# Side-chain substitutions in a minibinder against NADH pyrophosphatase

The site on NADH pyrophosphatase posed a mixed chemical problem: its strands and loops presented hydrophobic side chains among charged groups and exposed backbone. A binder covering such a surface has to bury nonpolar atoms while compensating polar ones for the water they lose. Single substitutions in a 91-residue minibinder were examined in turn, each compared with the best design up to that point, called the working design. All structures and effects on binding were computed, and none was tested by experiment.

Target sequence: MNFCSQCGKPVTQRIPEGDARLRYVCDHCSTIHYQNPNIVAGTVPVWGDQVLLCRRAIEPRLGYWTLPAGFMENGETVEQAAMRETLEEACARVRNLSLYTLINVPHISQVHIFYRAELIDLDFAAGQESLEVRLFDEADIPWSELAFRTVGRTLECFFADRRQQAYPVRSESVPPLSKPAQ

Starting binder sequence: GRAERILDALFRIRQRLMRELEVLAARMRAENPPEEPDNPGVPPEERGRGWSPRLRQVIRQIQAVNRAIQRVLRRNGLQHLLFEYIVRFSQ

Co-folded model of the target and the binder:
């Protein structure tokens, strides 16, 4: 955040009186700007033994594979956001959503939440943000071309849990990457 | 039929464009490694800012072919064939 949304002047980071954390504060109008984490919501869409993945048409990770997911918007439940992103990115309709992974990414102030879901049919296609949408057997998952660690971790958990025929809800975190970032 | 011949041609074009995309995207990543690879959020105005003209063109062409495929499928009631075509032209 570089500018105050109340008056348009630059903001600075400081700890306001009575607070314990750095906030963006406008020195012109004294408005304190609070920043909250963002929620990324998506699905693990399943058809038989296969999982639906999207190939990204946008940055970051152009051309990499991901589960259909995106930022939750105001006025939605997390389930609604996950279904909306699945429809937008893959033109895919899902049912029977079940909370599966919640993965904290605190170094970028995000939480990534994935639901297991069943595809209703095979009438899916690449949406505007996808170059390609495809069903994958476990053996064909492009592990080295997955866009995000949260996606990779969710898929690892999914296939392991499938072997056990039980899908406990999983709450995890990913640490920041060490230098050098590749 | 005629619709299936058109779909066949569109998927062949798409396959060629996807192969070219893989080369271009790998080159871009080697030249511009991401600073924060876990962050899916890039402002829309910054998406593609450092892309070469050819990469931009290939992405636009893939998006156009995807739209053409969907148009043919919908007009002909062939949406059930999409998965078969994707598998056939992913090799």
């Amino acid at each position: 955040m570089n500018f105050c949304s109340q008056c348009g002047k630059p903001v600075t980071q400081r700890i306001p009186e009575g607070d314990a954390r750095l906030r963006y504060v406008c020195d012109h109008c004294s408005t304190i700007h609070y920043q909250n984490p963002n929620i990324v919501a998506g699905t693990v869409p399943v058809w038989g033994d296969q999982v639906l993945l999207c190939r990204r048409a946008i940055e970051p990770r152009l051309g990499y594979w991901t589960l259909p997911a995106g930022f939750m918007e105001n006025g939605e439940t997390v389930e609604q956001a996950a279904m909306r992103e699945t429809l937008e990115e893959a033109c895919a309709r899902v049912r029977n959503l079940s909370l599966y992974t919640l993965i904290n990414v605190p170094h970028i102030s995000q939480v990534h939440i994935f639901y297991r879901a069943e595809l209703i049919d095979l009438d899916f296609a690449a949406g505007q943000e996808s170059l390609e949408v495809r069903l994958f057997d476990e053996a064909d998952i492009p592990w080295s071309e997955l866009a995000f660690r949260t996606v990779g971790r969710t898929l690892e958990c999914f296939f392991a849990d499938r072997r056990q025929q039980a899908y406990p809800v999983r709450s995890e975190s990913v640490p920041p990457l060490s230098k050098p970032a590749q | 039929g005629r619709a299936e011949r058109i779909l066949d041609a569109l998927f062949r074009i798409r396959q060629r464009l996807m192969r070219e995309l893989e080369v271009l995207a790998a080159r871009m990543r080697a030249e511009n490694p991401p600073e924060e690879p876990d962050n899916p959020g890039v402002p829309p105005e910054e998406r593609g800012r450092g892309w070469s003209p050819r990469l931009r063109q290939v992405i636009r062409q893939i998006q156009a072919v995807n739209r053409a495929i969907q148009r043919v499928l919908r007009r002909n009631g062939l949406q059930h064939l999409l998965f078969e075509y994707i598998v056939r032209f992913s090799q």

## Leu21 to Lys

Bearing the Leu21 to Lys substitution, the binder was predicted to bind the target less strongly. Leu21, in the binder's first helix, had rested against target Leu131. The mutant could not be placed reliably, but a charged amine was probably a poor replacement in a contact between leucines. Leu21 was retained.

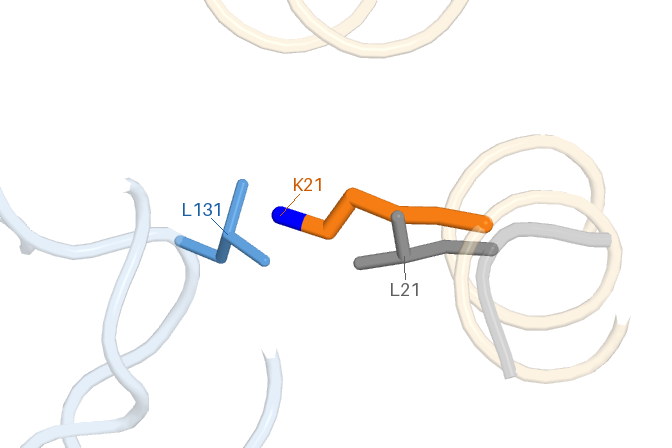
Leu21 to Lys near target Leu131, with the mutant laid onto the earlier pose, the old side chain in gray, the new one in orange and the target in blue. These views use one predicted model apiece and draw its polar contacts as dashes; the text counts only contacts that most of the models share.

## Met18 to Ile

Against the target, Met18 to Ile made for a binder of about the same predicted strength. Met18, also in the first helix, had lain against target Leu131 and Glu132. Isoleucine preserved the hydrophobic character, which may have sufficed, although its contacts were uncertain. The substitution was not adopted.

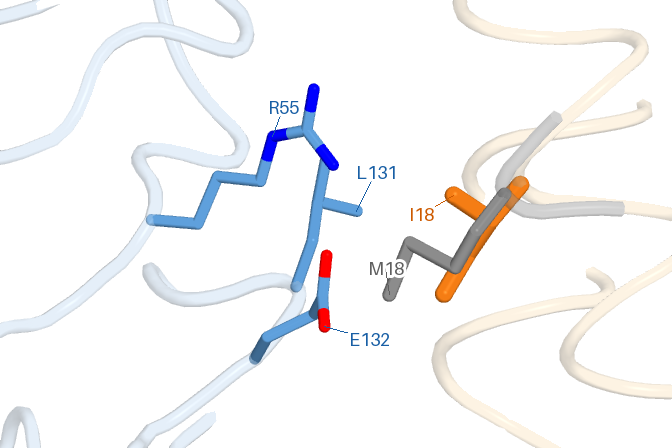
Met18 to Ile, shown with target Arg55, Leu131 and Glu132.

## Asn66 to Arg

According to the model, Asn66 to Arg likely diminished binding. From the third helix, Asn66 had formed a hydrogen bond to the backbone of target Leu131. No dependable pose emerged for the mutant, but the much longer arginine may have fitted poorly where a short amide reached the backbone. Asn66 stayed.

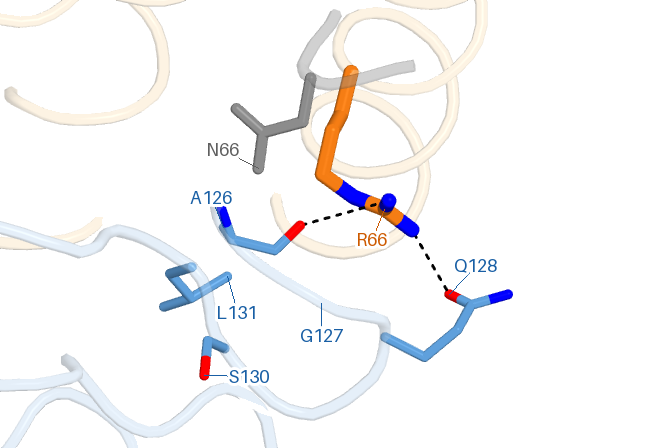
Asn66 to Arg beside target Ala126, Gly127, Gln128, Ser130 and Leu131.

## Trp51 to Phe

With the Trp51 to Phe substitution, the binder held the target with essentially unchanged computed strength. This loop tryptophan had contacted target Glu59 and Leu62 and donated a hydrogen bond to Glu59. Phenylalanine lacks that donor, so the aromatic ring may have mattered more than the bond, though the mutant's placement was unresolved. The working design kept Trp51.

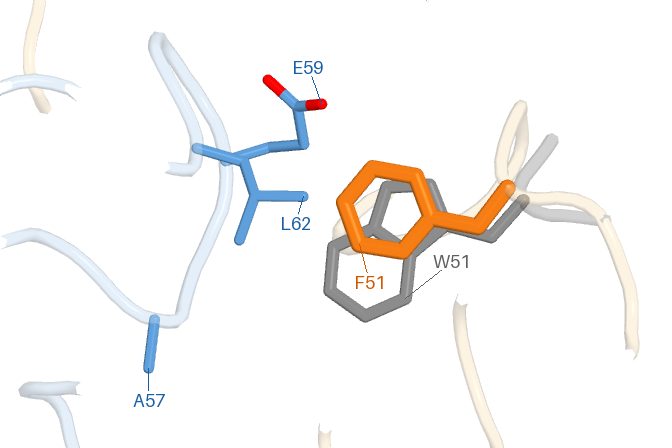
Trp51 to Phe, shown with target Ala57, Glu59 and Leu62.

## Glu36 to Tyr

Glu36 to Tyr made for a binder predicted to be neither better nor worse. Glu36, in the loop after the first helix, had only grazed target His107 and Ile108, so there was perhaps little to lose. The tyrosine could not be located with confidence and was not carried forward.

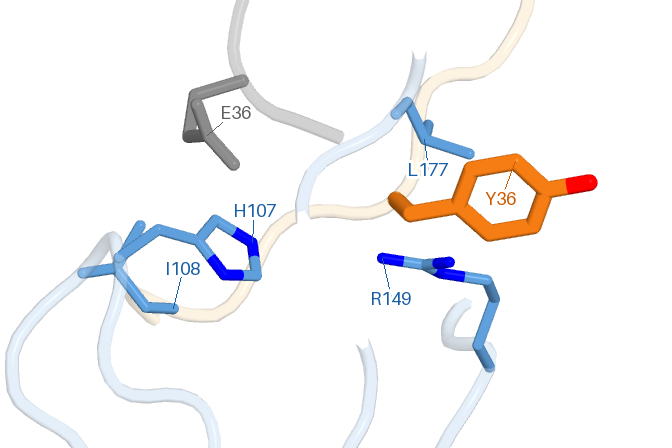
Glu36 to Tyr laid onto the earlier pose, with target His107, Ile108, Arg149 and Leu177.

## Gln63 to Leu

The model indicated that Gln63 to Leu likely enhanced binding. Gln63, in the third helix, had hydrogen-bonded to the backbone of target Gln128, whereas leucine merely brushed target Ala57, Gln128 and Ser130. These contacts did not explain the gain; leucine's preference for helices or its easier removal from water may have contributed. The mutant became the working design.

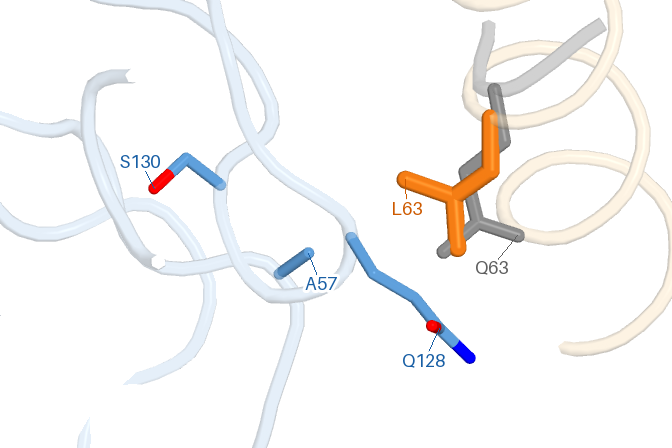
Gln63 to Leu beside target Ala57, Gln128 and Ser130.

## Met28 to His

Bearing the Met28 to His substitution, the binder was predicted to bind far more strongly. Met28, late in the first helix, had leaned on target Leu62, while histidine instead formed a hydrogen bond to target Glu59. Binder Arg47 also gained a backbone-to-backbone hydrogen bond with Glu59, and recovered contacts seen in the starting design: packing against target Ile58 and a salt bridge to target Glu129. A polar partner for Glu59 may thus have helped seat the binder on this target loop. His28 joined Leu63 in the working design.

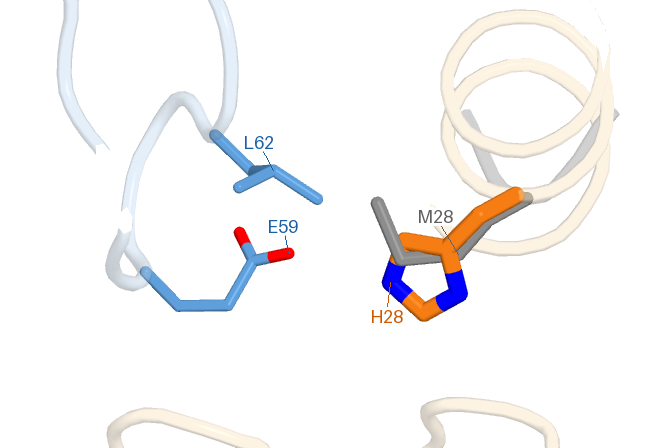
Met28 to His, shown with target Glu59 and Leu62.

## Arg74 to His

Against the target, Arg74 to His made for a binder of similar modeled affinity. Arg74, in the third helix, had formed a salt bridge with target Asp123, and histidine made no persistent contact. The bridge apparently contributed little, as is common for ion pairs open to water. Arg74 was left in place.

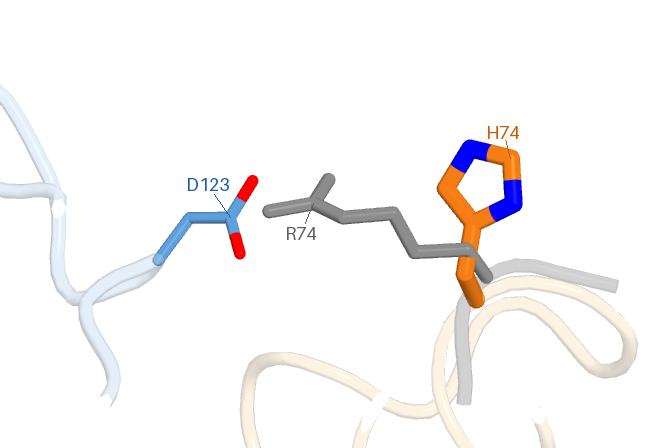
Arg74 to His near target Asp123.

## Asp38 to Phe

In the model, Asp38 to Phe likely weakened binding. The loop aspartate had made a hydrogen bond to target His107 and a salt bridge to target Arg149. Phenylalanine settled against target Arg61 and Phe148 instead, and binder Pro37 lost contact with target Leu177. The new packing seemed not to repay the loss of well-matched polar partners, and Asp38 was retained.

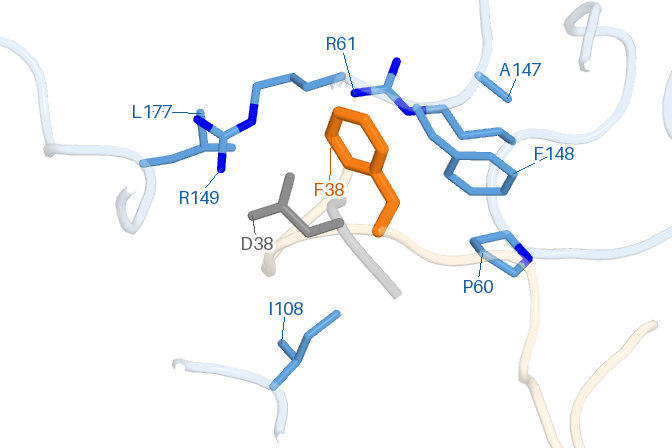
Asp38 to Phe among target residues including Arg61, Phe148, Arg149 and Leu177.

## Gln79 to Phe

Carrying the Gln79 to Phe substitution, the binder was expected to bind about as strongly as before. Gln79, in the fourth helix, had touched target Asp123, and the ring extended this contact to target Phe124. Binder Gln70 gained a hydrogen bond to the backbone of target Ala126, but binder Met18 and Ile86 parted from target Arg55 and Arg134, respectively. Gains and losses may have canceled, and the substitution was set aside.

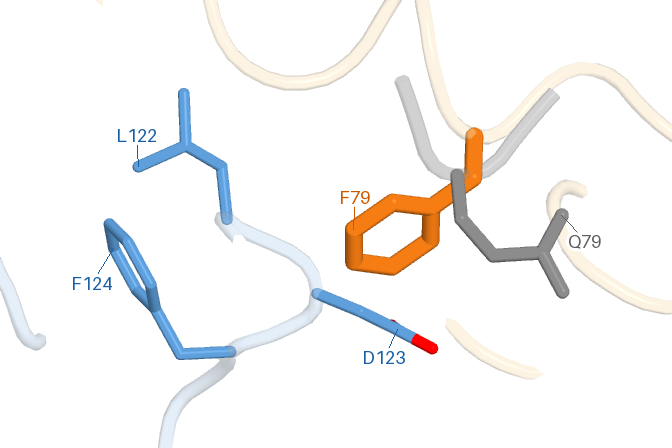
Gln79 to Phe beside target Leu122, Asp123 and Phe124.

## Phe83 to Asn

Phe83 to Asn made for a far better predicted binder against the target. Phe83, in the fourth helix, had packed against target Leu135. Asparagine kept that contact, reached target Phe124 and hydrogen-bonded to the Leu135 backbone.

Neighboring binder residues engaged as well: Gln79 bonded to the backbone of target Phe124, the His80 backbone bonded to target Asp123, and Leu82 met Phe124. The small amide plausibly let the helix sit closer while satisfying a backbone group on the target strand, which a phenyl ring could not do. Asn83 entered the working design.

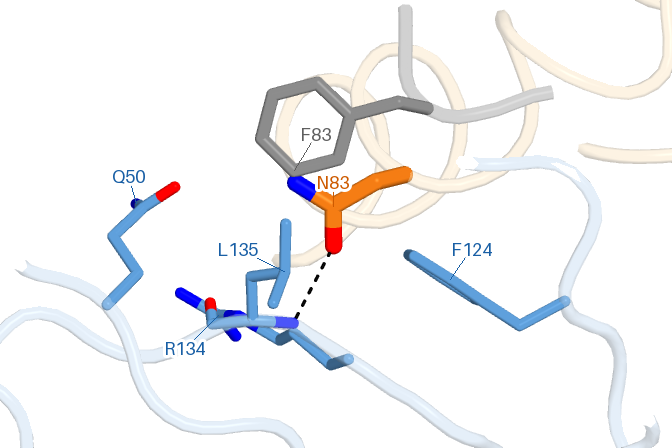
Phe83 to Asn, shown with target Gln50, Phe124, Arg134 and Leu135.

## Asn66 to His

The model suggested that Asn66 to His likely diminished binding by a large margin. Histidine preserved the hydrogen bond to the backbone of target Leu131 and added packing against target Ala126 and Leu131. Elsewhere, binder His28 regained a bond to target Glu59 that had lapsed in the working design, and binder Asp38 met target Val105.

However, binder Arg14 lost its own bond to the Leu131 backbone and its packing against target Glu132, and binder Met18 left target Arg55. Together with the arginine mutant, this implied that larger side chains crowded the position, here perhaps displacing the first helix. Asn66 was again retained.

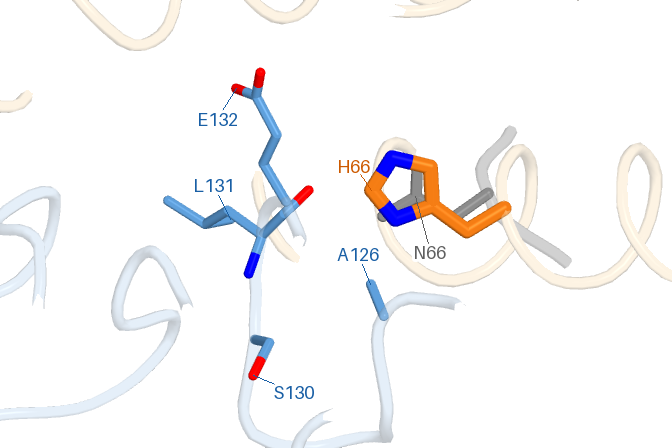
Asn66 to His beside target Ala126, Ser130, Leu131 and Glu132.

## Asp38 to Lys

Bearing the Asp38 to Lys substitution, the binder was computed to bind less strongly. Lysine gave up the interactions with target His107 and Arg149, lay against target Ile108 and bonded through its backbone to target Gln110. Binder Glu36 took over His107 and Arg149 and touched target Leu177, while binder Glu36 and Asn39 lost Ile108 and binder Pro37 lost Leu177. The rearranged loop apparently compensated incompletely. As with phenylalanine, removing the carboxylate at position 38 seemed costly, so Asp38 stayed.

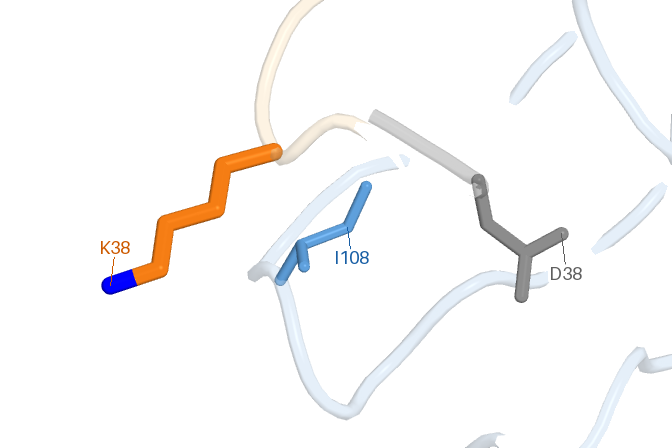
Asp38 to Lys near target Ile108, with the old binder laid onto the new pose.

## Pro40 to Met

Against the target, Pro40 to Met left predicted binding about the same. The loop proline had rested on target His112 and Phe148, and methionine additionally reached target Val40 and Phe114. Binder Arg29 gained a hydrogen bond to target Tyr64 and binder Asp38 touched target Val105, but binder Asn39 lost target Ile108 and binder Ser90 lost its bond to target Arg134. These losses may have offset the wider hydrophobic contact. Pro40 was kept.

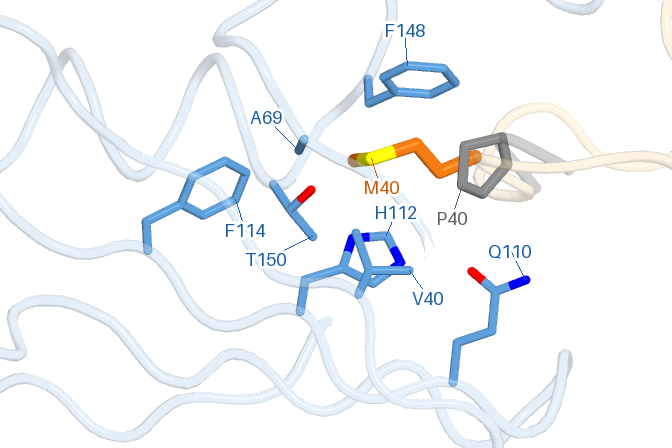
Pro40 to Met among target residues including Val40, His112, Phe114 and Phe148.

## Glu22 to Lys

From what the model showed, Glu22 to Lys likely had no appreciable effect on binding. Glu22, in the first helix, had formed a salt bridge with target Arg55, whereas lysine found no stable partner. Binder Arg14 also lost its packing against target Glu132, and binder Gln79 and His80 lost their hydrogen bonds to target Phe124 and Asp123. The contacts did not explain why these losses were tolerated. The substitution was not adopted.

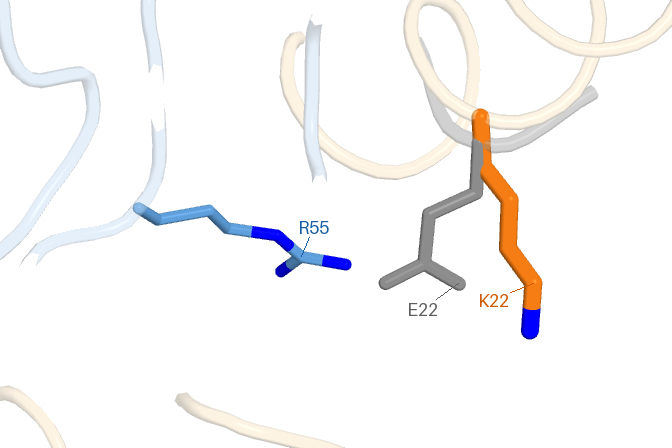
Glu22 to Lys near target Arg55.

## The final design: Met28 to His, Gln63 to Leu and Phe83 to Asn

The best design overall carried His28, Leu63 and Asn83. It was predicted to bind far better than the starting design, and its interface was modeled with confidence.

Final binder sequence: GRAERILDALFRIRQRLMRELEVLAARHRAENPPEEPDNPGVPPEERGRGWSPRLRQVIRQILAVNRAIQRVLRRNGLQHLLNEYIVRFSQ

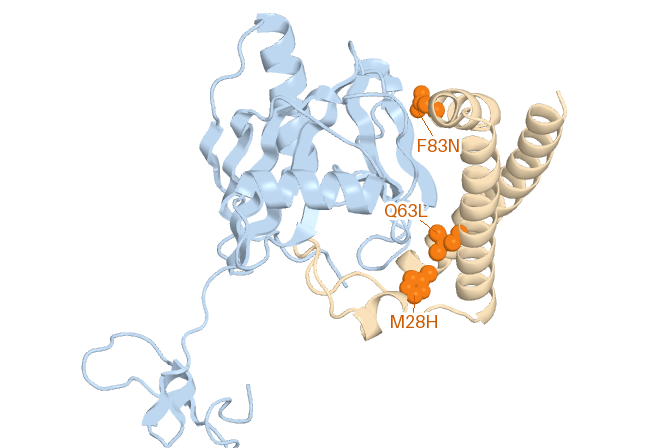
The whole final complex, with the target in pale blue, the binder in pale orange and the substituted side chains His28, Leu63 and Asn83 as orange spheres.

## What the predictions favored

The predictions favored compact polar side chains where the binder met target backbone, with Asn66 bonding to target Leu131 and Asn83 to target Leu135. They also favored an acid at binder position 38, facing target His107 and Arg149, and histidine over methionine at position 28 near target Glu59, although that hydrogen bond did not persist in the final model.

Hydrophobic side chains were preferred at binder position 21, against target Leu131, and at position 63, for reasons the contacts left open. Binder Trp51, Leu55 and Ile59 covered target Leu62, while binder Arg14 and Arg47 paired with target Glu132 and Glu129. Of these supporting positions only 51 was varied, and it accepted another aromatic ring.

Larger hydrophobic groups at binder positions 36, 40 and 79 brought no predicted benefit, and the salt bridges from positions 22 and 74 each appeared dispensable. The substitutions to avoid, by these predictions, were a positive charge at position 21, loss of the carboxylate at position 38 and a bulkier side chain at position 66.